# Refining a nanobody against a TGS domain-containing protein

The target is a bacterial TGS domain-containing protein.

Target sequence: MKDLGMEDSGLNKLIVAGYKLLNLVTYFTSGLQETRAWTVTKGTKGPDAAGVIHTDFVKGYIKADVVNWKDFVENGGWNGIKGTGKMRLEGKEYIVEDGDVVYFHVAT

Starting nanobody, numbered sequentially along its chain: DVQLQESGGGLVQAGGSLRLSCAASGSISKLFAIGWWRQAPGKEREFVARIFNIGGISLADSVKGRFTISIDSAENTLALQMNRLKPEDTAVYYCFALLGDSYWGQGTQVTVSS

Here is the predicted structure of the unmutated complex.
């Protein structure tokens, strides 16, 4: 494993501390077009989390690919994380955790 | 797809400075992270410095206090200011971006003579 220098980010520490007080968690999407951070209340499930991006995604939710942001960065993104055992598939009962990087699979 | 082009490499005496630049084809604000890795002859590529989309910065221990990483939003470029260079900093320096997947530039040679 290469040294990635990913010990801490001052911004990440501040986000986690502030959102804990407000019962909020942050997840990320990172696809071919852009990376976005999204905020939901603690306990939010996958379909409702997807609905923050677009309301149509609630009903269309199938599953999500989920990985912790540190593992995502350390392994070079979606293609690099495959086969590492660190990406999980989550159905409709998925509860969003702080720092999740998520790819939603939705019906079109 | 993110295309990255490095510039600013060269030959410099120990103790000197260089500034590397990386031009990106798409908006840097849309990336998960952007940064620098380096590879010395016969060694594996190693992390140098990185900026995250949300503003956090990471530096390898070996360059802390000597290197500064920054983004010029107006020019859509990433920069690495390298001060107090040592012969062990000699390497090909690669610009790196994370947007879903990893993207790499072609690299720019930095050579630090003793």
């Amino acid at each position: 494993m290469k040294d990635l220098g990913m010990e801490d980010s001052g911004l990440n520490k501040l986000i986690v501390a502030g959102y804990k007080l407000l019962n909020l968690v942050t997840y990320f999407t990172s696809g071919l077009q852009e990376t976005r951070a999204w905020t939901v209340t603690k306990g939010t499930k996958g379909p409702d989390a997807a609905g923050v991006i677009h309301t149509d995604f609630v009903k269309g939710y199938i599953k999500a690919d989920v990985v912790n942001w540190k593992d995502f960065v350390e392994n070079g993104g979606w293609n690099g994380i495959k086969g590492t055992g660190k990406m999980r598939l989550e159905g409709k009962e998925y509860i969003v955790e702080d720092g999740d990087v998520v790819y939603f699979h939705v019906a079109t | 797809d993110v295309q990255l082009q490095e510039s600013g490499g060269g030959l410099v005496q120990a103790g000197g400075s260089l500034r590397l630049s990386c031009a990106a084809s798409g908006s840097i604000s849309k990336l998960f992270a952007i940064g620098w890795w380096r590879q010395a002859p016969g060694k594996e590529r190693e992390f140098v410095a990185r900026i995250f989309n949300i503003g956090g910065i990471s530096l390898a221990d070996s360059v802390k206090g000597r290197f500064t990483i920054s983004i010029d939003s107006a020019e859509n470029t990433l920069a690495l200011q390298m001060n107090r260079l040592k012969p062990e900093d000699t390497a090909v320096y690669y610009c790196f971006a994370l947007l879903g997947d990893s993207y790499w530039g072609q690299g720019t040679q930095v050579t630090v003579s003793s």

All structures here are computer models, and their effects on binding are predicted rather than measured.

## Contacts across the CDRs

The first mutant combines L31->K, I57->V and G100->I. Binder L31 in CDR1 grazes target T35, I57 in CDR2 grazes target D8, and G100 in CDR3 hydrogen-bonds through its backbone to target S30 and W78. With these mutations, the binder is predicted to bind less readily. I100 packs against target L32 and W78 but loses the S30 bond, while K31 and V57 stay peripheral. Crowding at position 100 may be responsible, although no mutation is isolated. The starting sequence remains the working design.

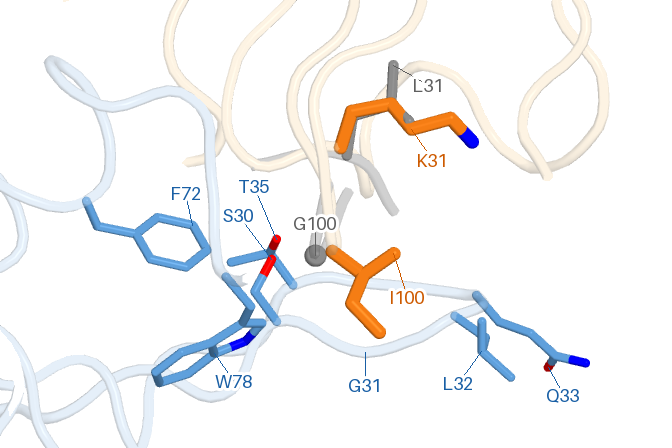
G100->I and L31->K near target S30, T35 and W78, with old side chains gray, new ones orange and target residues blue. In every panel, a dashed line is a polar contact in that particular model; the text counts only contacts that most of the models share.

Next come I54->H, G55->W and L99->Y. In CDR2, binder I54 rests on target F28 and G55 has no stable partner; in CDR3, L99 lies along target G31, L32, Q33 and E34. Together, the mutations greatly hinder predicted binding. No reliable pose emerges, so contacts cannot show which is at fault.

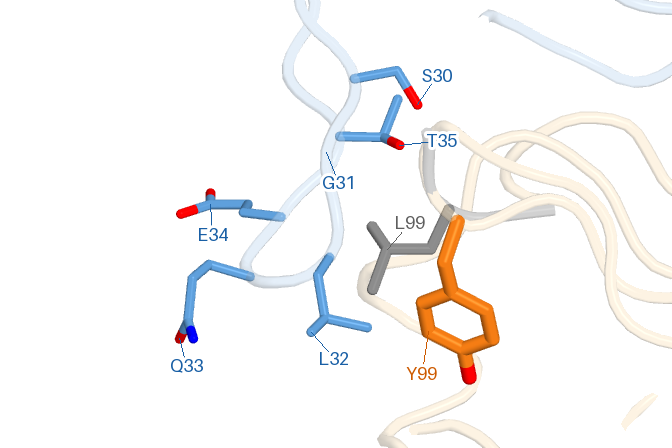
L99->Y beside target residues S30 through T35.

G56->L adds a side chain at a CDR2 position with no lasting target contact. This mutant is expected to be a weaker binder than the working design. L56 reaches target W69, so the loss is not obvious from the contacts; the binder loop may benefit from glycine's flexibility.

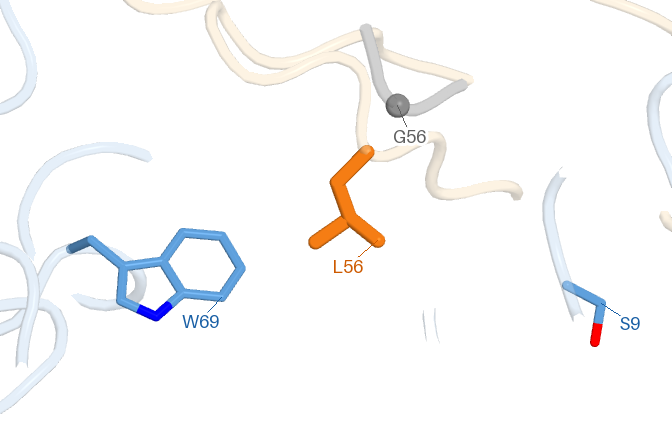
G56->L with target S9 and W69.

L99->Y is now made alone, replacing the leucine that lies along target G31 to E34. The binder is predicted to bind far less readily, and the model finds no convincing pose. The ring is probably too bulky for this stretch, and this mutation could by itself account for the earlier triple mutant's result.

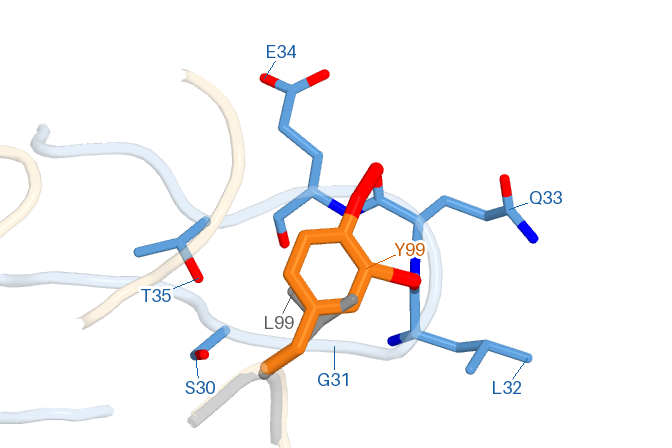
L99->Y at target G31, L32, Q33 and E34.

## CDR1 and the hydrophobic patch

K30->Q, F32->L and G100->Q are tested together. Binder K30 lies against target E34 and bonds to T35, while G100 bonds to target S30 and W78. Binder F32 nestles among target F28, T35, W69, F72, V73 and V101. The combination severely hinders modelled binding. Its pose is uncertain, and with several anchors altered, none can be singled out.

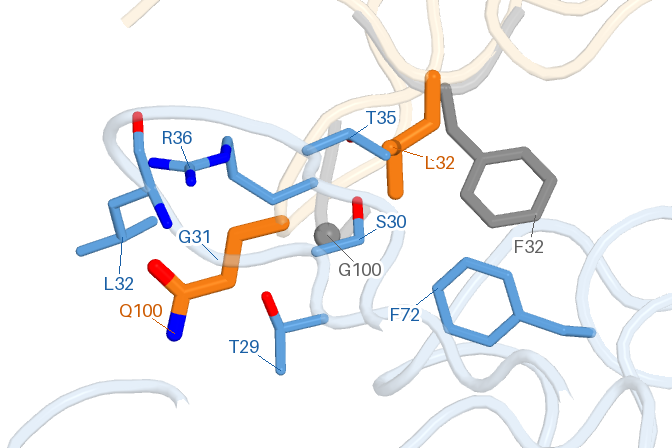
F32->L and G100->Q, laid onto the earlier design's pose, near target S30, T35 and F72.

F32->V changes only the binder residue in that largely hydrophobic pocket. The mutant is predicted to be a much weaker binder than the working design, and no dependable pose is found. Valine is hydrophobic too, but probably too short to fill the space a phenyl ring occupies.

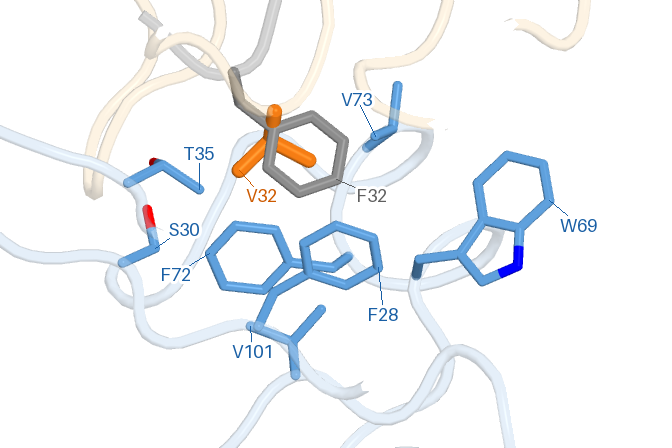
F32->V among target F28, T35, W69, F72, V73 and V101.

R50->Q replaces a CDR2 arginine that leans on target V73. The binder is expected to bind about as before. Q50 only brushes target M6 and V73, while binder F52 picks up M6. The arginine's charge appears dispensable, but the mutation offers no clear gain and is not kept.

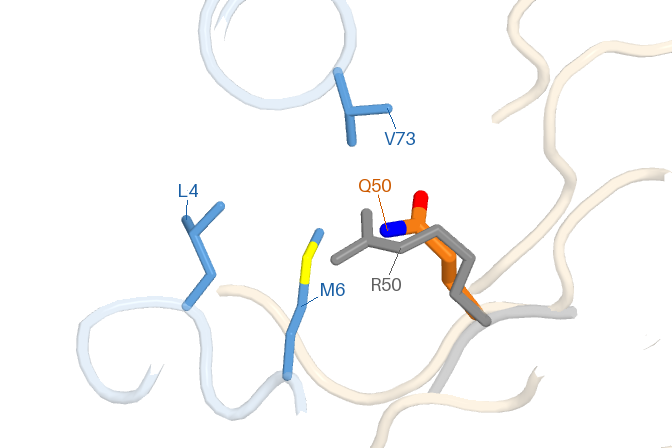
R50->Q with target L4, M6 and V73.

L98->V shortens a CDR3 side chain that covers target F72, V73 and G76. For this binder, the mutation hinders predicted binding. V98 retains only F72, suggesting that leucine's extra reach is needed to cover the end of the target helix.

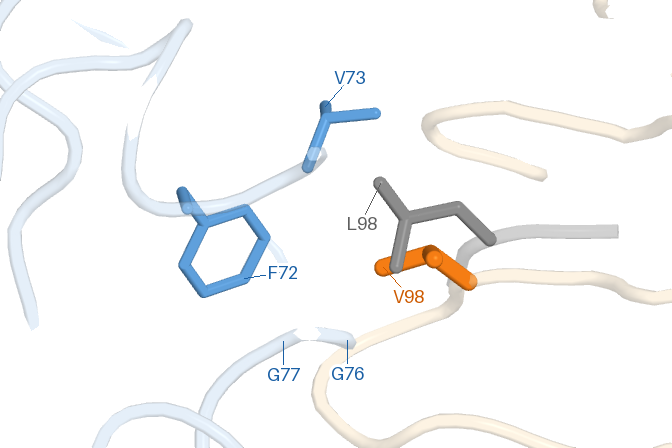
L98->V beside target F72, V73 and G76.

Another mutant joins R50->M, L98->Q and G100->F. Binder R50 and L98 share target V73, L98 also meets F72 and G76, and G100 bonds to target S30 and W78. This mutant is computed to be a weaker binder than the working design. M50 keeps V73, but Q98 loses G76 and puts a polar amide against hydrophobic residues. F100 gains packing and a backbone bond to target G31 while giving up S30. The added contacts evidently do not offset the costs, whose source remains unresolved.

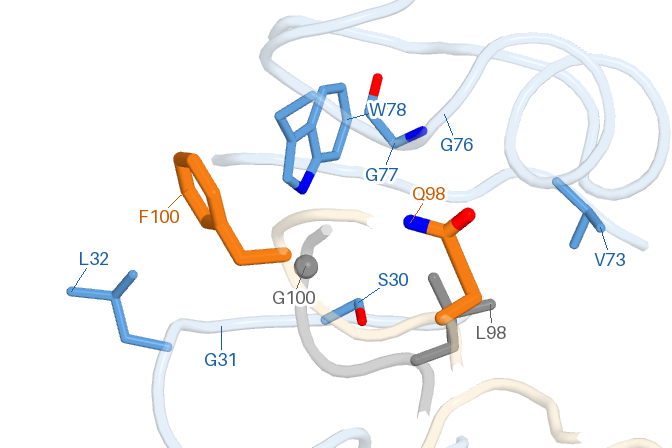
G100->F and L98->Q near target S30, L32, V73 and W78.

## CDR3 and the neighbouring loops

L99->I alters the branching of the binder side chain along target G31 to E34. The binder is predicted to bind less readily. The pose shifts, and I99 keeps target L32, Q33 and E34 but loses G31. Isoleucine's shape seems to fit less well, with no polar group to compensate.

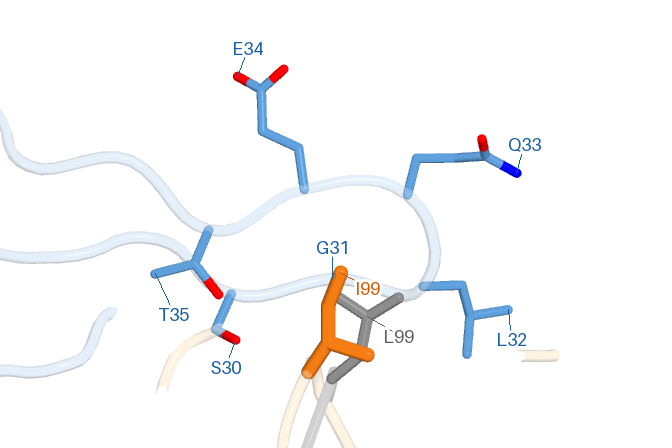
L99->I against target G31 through E34.

G56->S places a small polar group at the CDR2 glycine that lacks a stable target partner. The mutation is predicted to hinder binding. S56 finds no partner either, so contacts do not explain the result. As with leucine, an effect on loop conformation is possible.

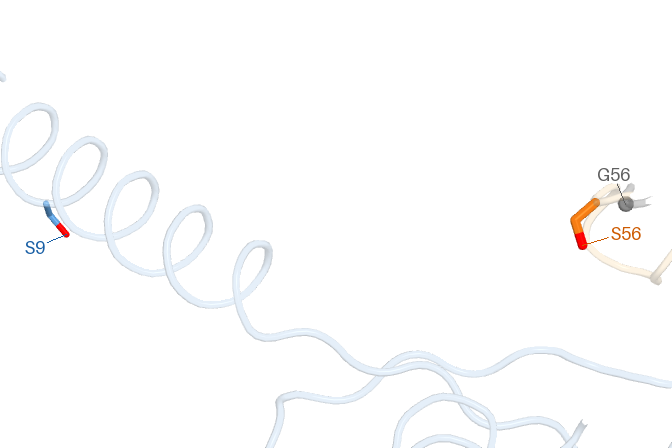
G56->S with target S9.

L99->T puts a smaller, hydroxyl-bearing residue along target G31 to E34. This mutant is predicted to be a stronger binder than the working design, and takes its place. T99 hydrogen-bonds to the backbones of target G31, E34 and T35 and to the T35 side chain, while still packing against L32 and Q33. Binder G100 and Y103 gain bonds to the target backbone at G31 and L32, respectively, though binder K30 and F32 each lose one to T35. Threonine probably satisfies polar groups that leucine merely covers.

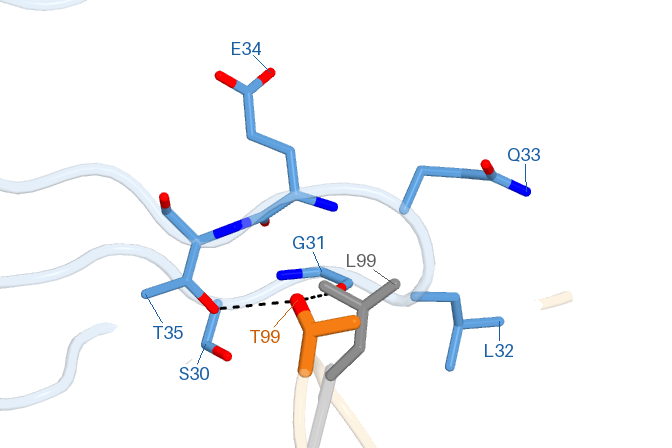
L99->T beside target G31, L32, Q33, E34 and T35.

On this background come G55->Y, T99->S and D101->S. Binder G55 skims target L4, T99 holds its new network, and D101 in CDR3 packs and hydrogen-bonds with target N79. The binder is now expected to bind less readily. Y55 reaches target F28 and W69, but S99 keeps its hydrogen bonds without the packing, and S101 loses its grip on N79. Either serine could contribute, and a cost from the tyrosine cannot be excluded.

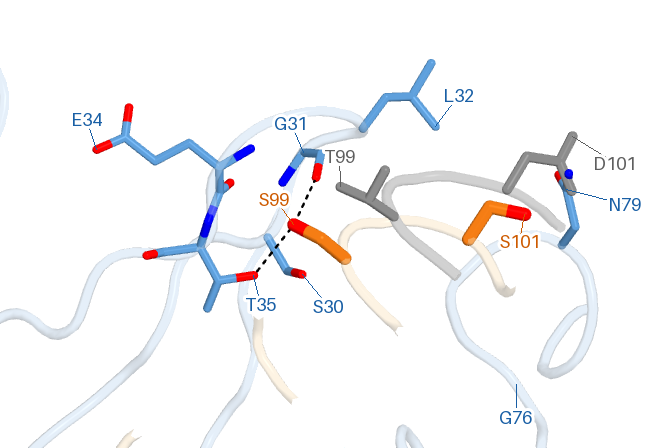
T99->S and D101->S near target G31, L32, T35 and N79.

T99->N exchanges the hydroxyl that bonds to target G31, E34 and T35 for an amide. For this binder, the mutation hinders computed binding. N99 still bonds to G31 and T35, but the pose moves, and binder G100 and Y103 lose their recently gained bonds. Polarity alone seems insufficient without threonine's compact shape.

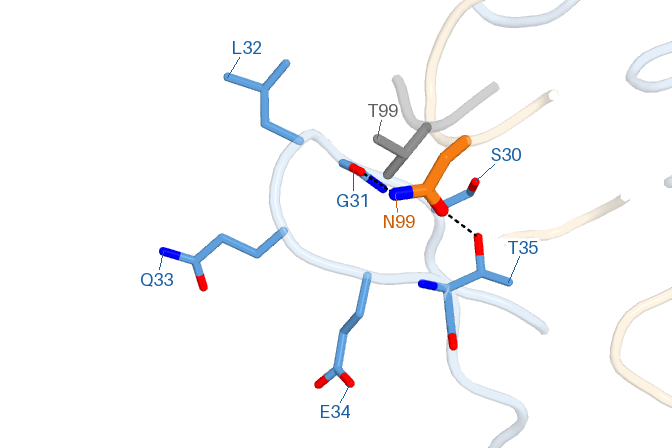
T99->N with target residues S30 through T35.

R50->H, G100->K and Y103->P follow. Binder R50 touches target V73, G100 bonds to target S30, G31 and W78, and Y103 in CDR3 bonds to the backbone of target L32. The mutant is predicted to be a far weaker binder than the working design, with no trustworthy pose. Lysine may crowd the interface or proline may distort CDR3, but the effects cannot be separated.

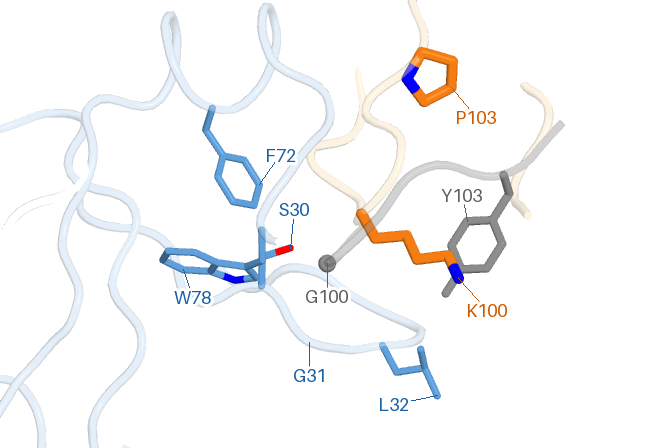
G100->K and Y103->P near target S30, G31, L32 and W78.

## The pocket and its rim

F32->L is now tested alone, replacing the binder ring held by target F28, T35, W69, F72, V73 and V101. The binder is predicted to bind much less readily. The pose shifts, and L32 of the binder reaches only T35, F72 and V73. Together with valine, this suggests that the pocket needs a large, flat side chain.

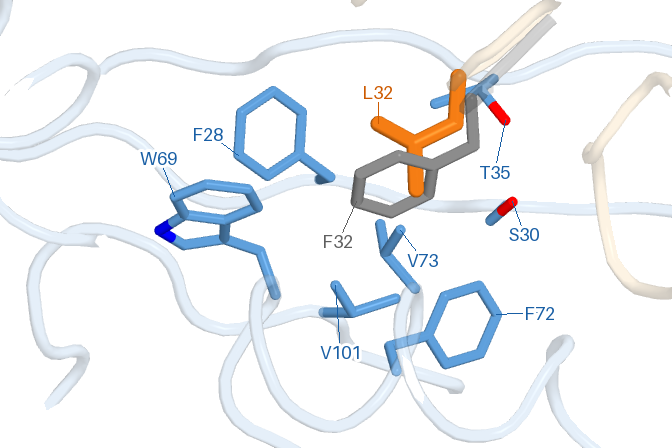
F32->L among target F28, T35, W69, F72, V73 and V101.

G56->L returns alongside S58->D and Y103->R. In CDR2, binder G56 grazes target D3 and L4 and S58 has no stable contact; Y103 bonds to the backbone of target L32. This combination helps predicted binding and becomes the working design. R103 preserves the bond, while L56 and D58 make no lasting target contacts. Binder D101 gains a bond to the backbone of target W78, and R50 leaves target V73. The cause of the gain is unclear, particularly since G56->L alone lowered predicted binding on the starting background.

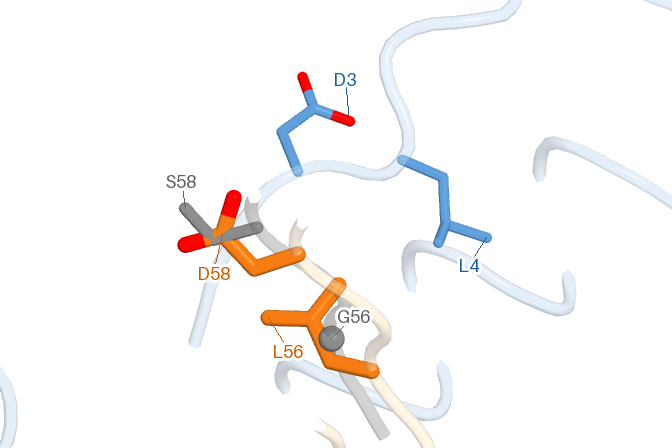
G56->L and S58->D with target D3 and L4.

N53->I replaces a CDR2 asparagine that only brushes target F28 and T35. The mutant is predicted to be a stronger binder than the working design and is kept. I53 packs against both residues, probably extending the hydrophobic surface beside binder F32 where an amide contributed little.

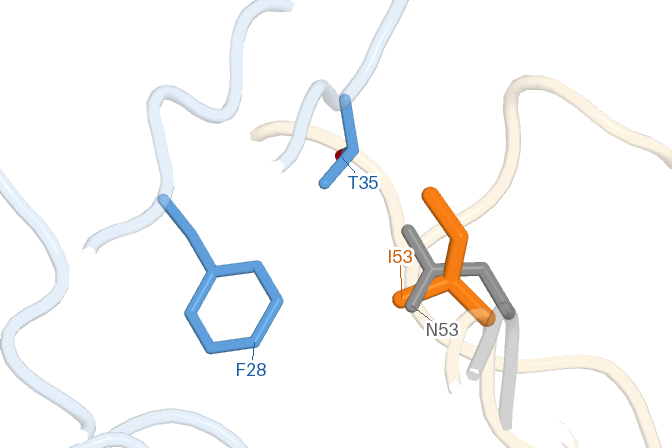
N53->I beside target F28 and T35, with the old binder laid onto the new pose.

## What the target favors

The best design carries N53->I, G56->L, S58->D, L99->T and Y103->R. It has a confidently modelled interface and is predicted to bind far better than the start.

Final sequence: DVQLQESGGGLVQAGGSLRLSCAASGSISKLFAIGWWRQAPGKEREFVARIFIIGLIDLADSVKGRFTISIDSAENTLALQMNRLKPEDTAVYYCFALTGDSRWGQGTQVTVSS

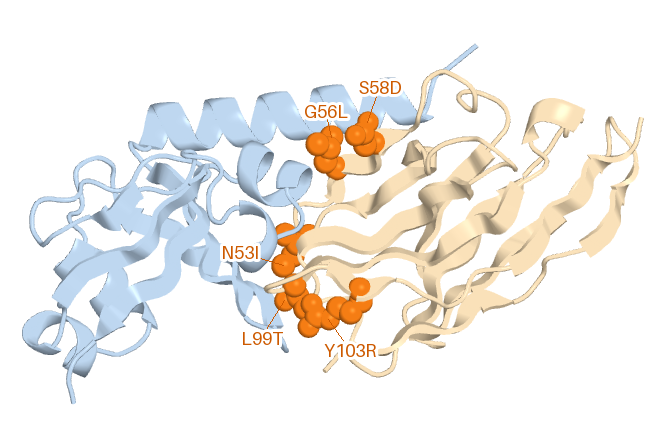
The whole final complex, with the target pale blue, the binder pale orange and side chains that differ from the start as orange spheres.

The predictions favor a filled hydrophobic pocket beside a network of backbone hydrogen bonds. Binder position 32 needs phenylalanine's bulk, and 98 needs leucine's reach toward target F72, V73 and G76. Isoleucine suits position 53, with binder F52 and I54 completing the packing on target W69, V73 and F28.

Along target G31 to T35, the models prefer threonine at binder position 99, where it both packs and hydrogen-bonds. Binder K30 holds target E34 and T35, while G100, D101, S102 and R103 bond to target S30 to L32, G76, W78 and N79. G100 and D101 are sensible to retain, although their replacements appear only in combined mutants.

The predictions argue against smaller aliphatic residues at binder positions 32 and 98, against tyrosine, isoleucine or asparagine at 99, and against assuming that every added contact helps.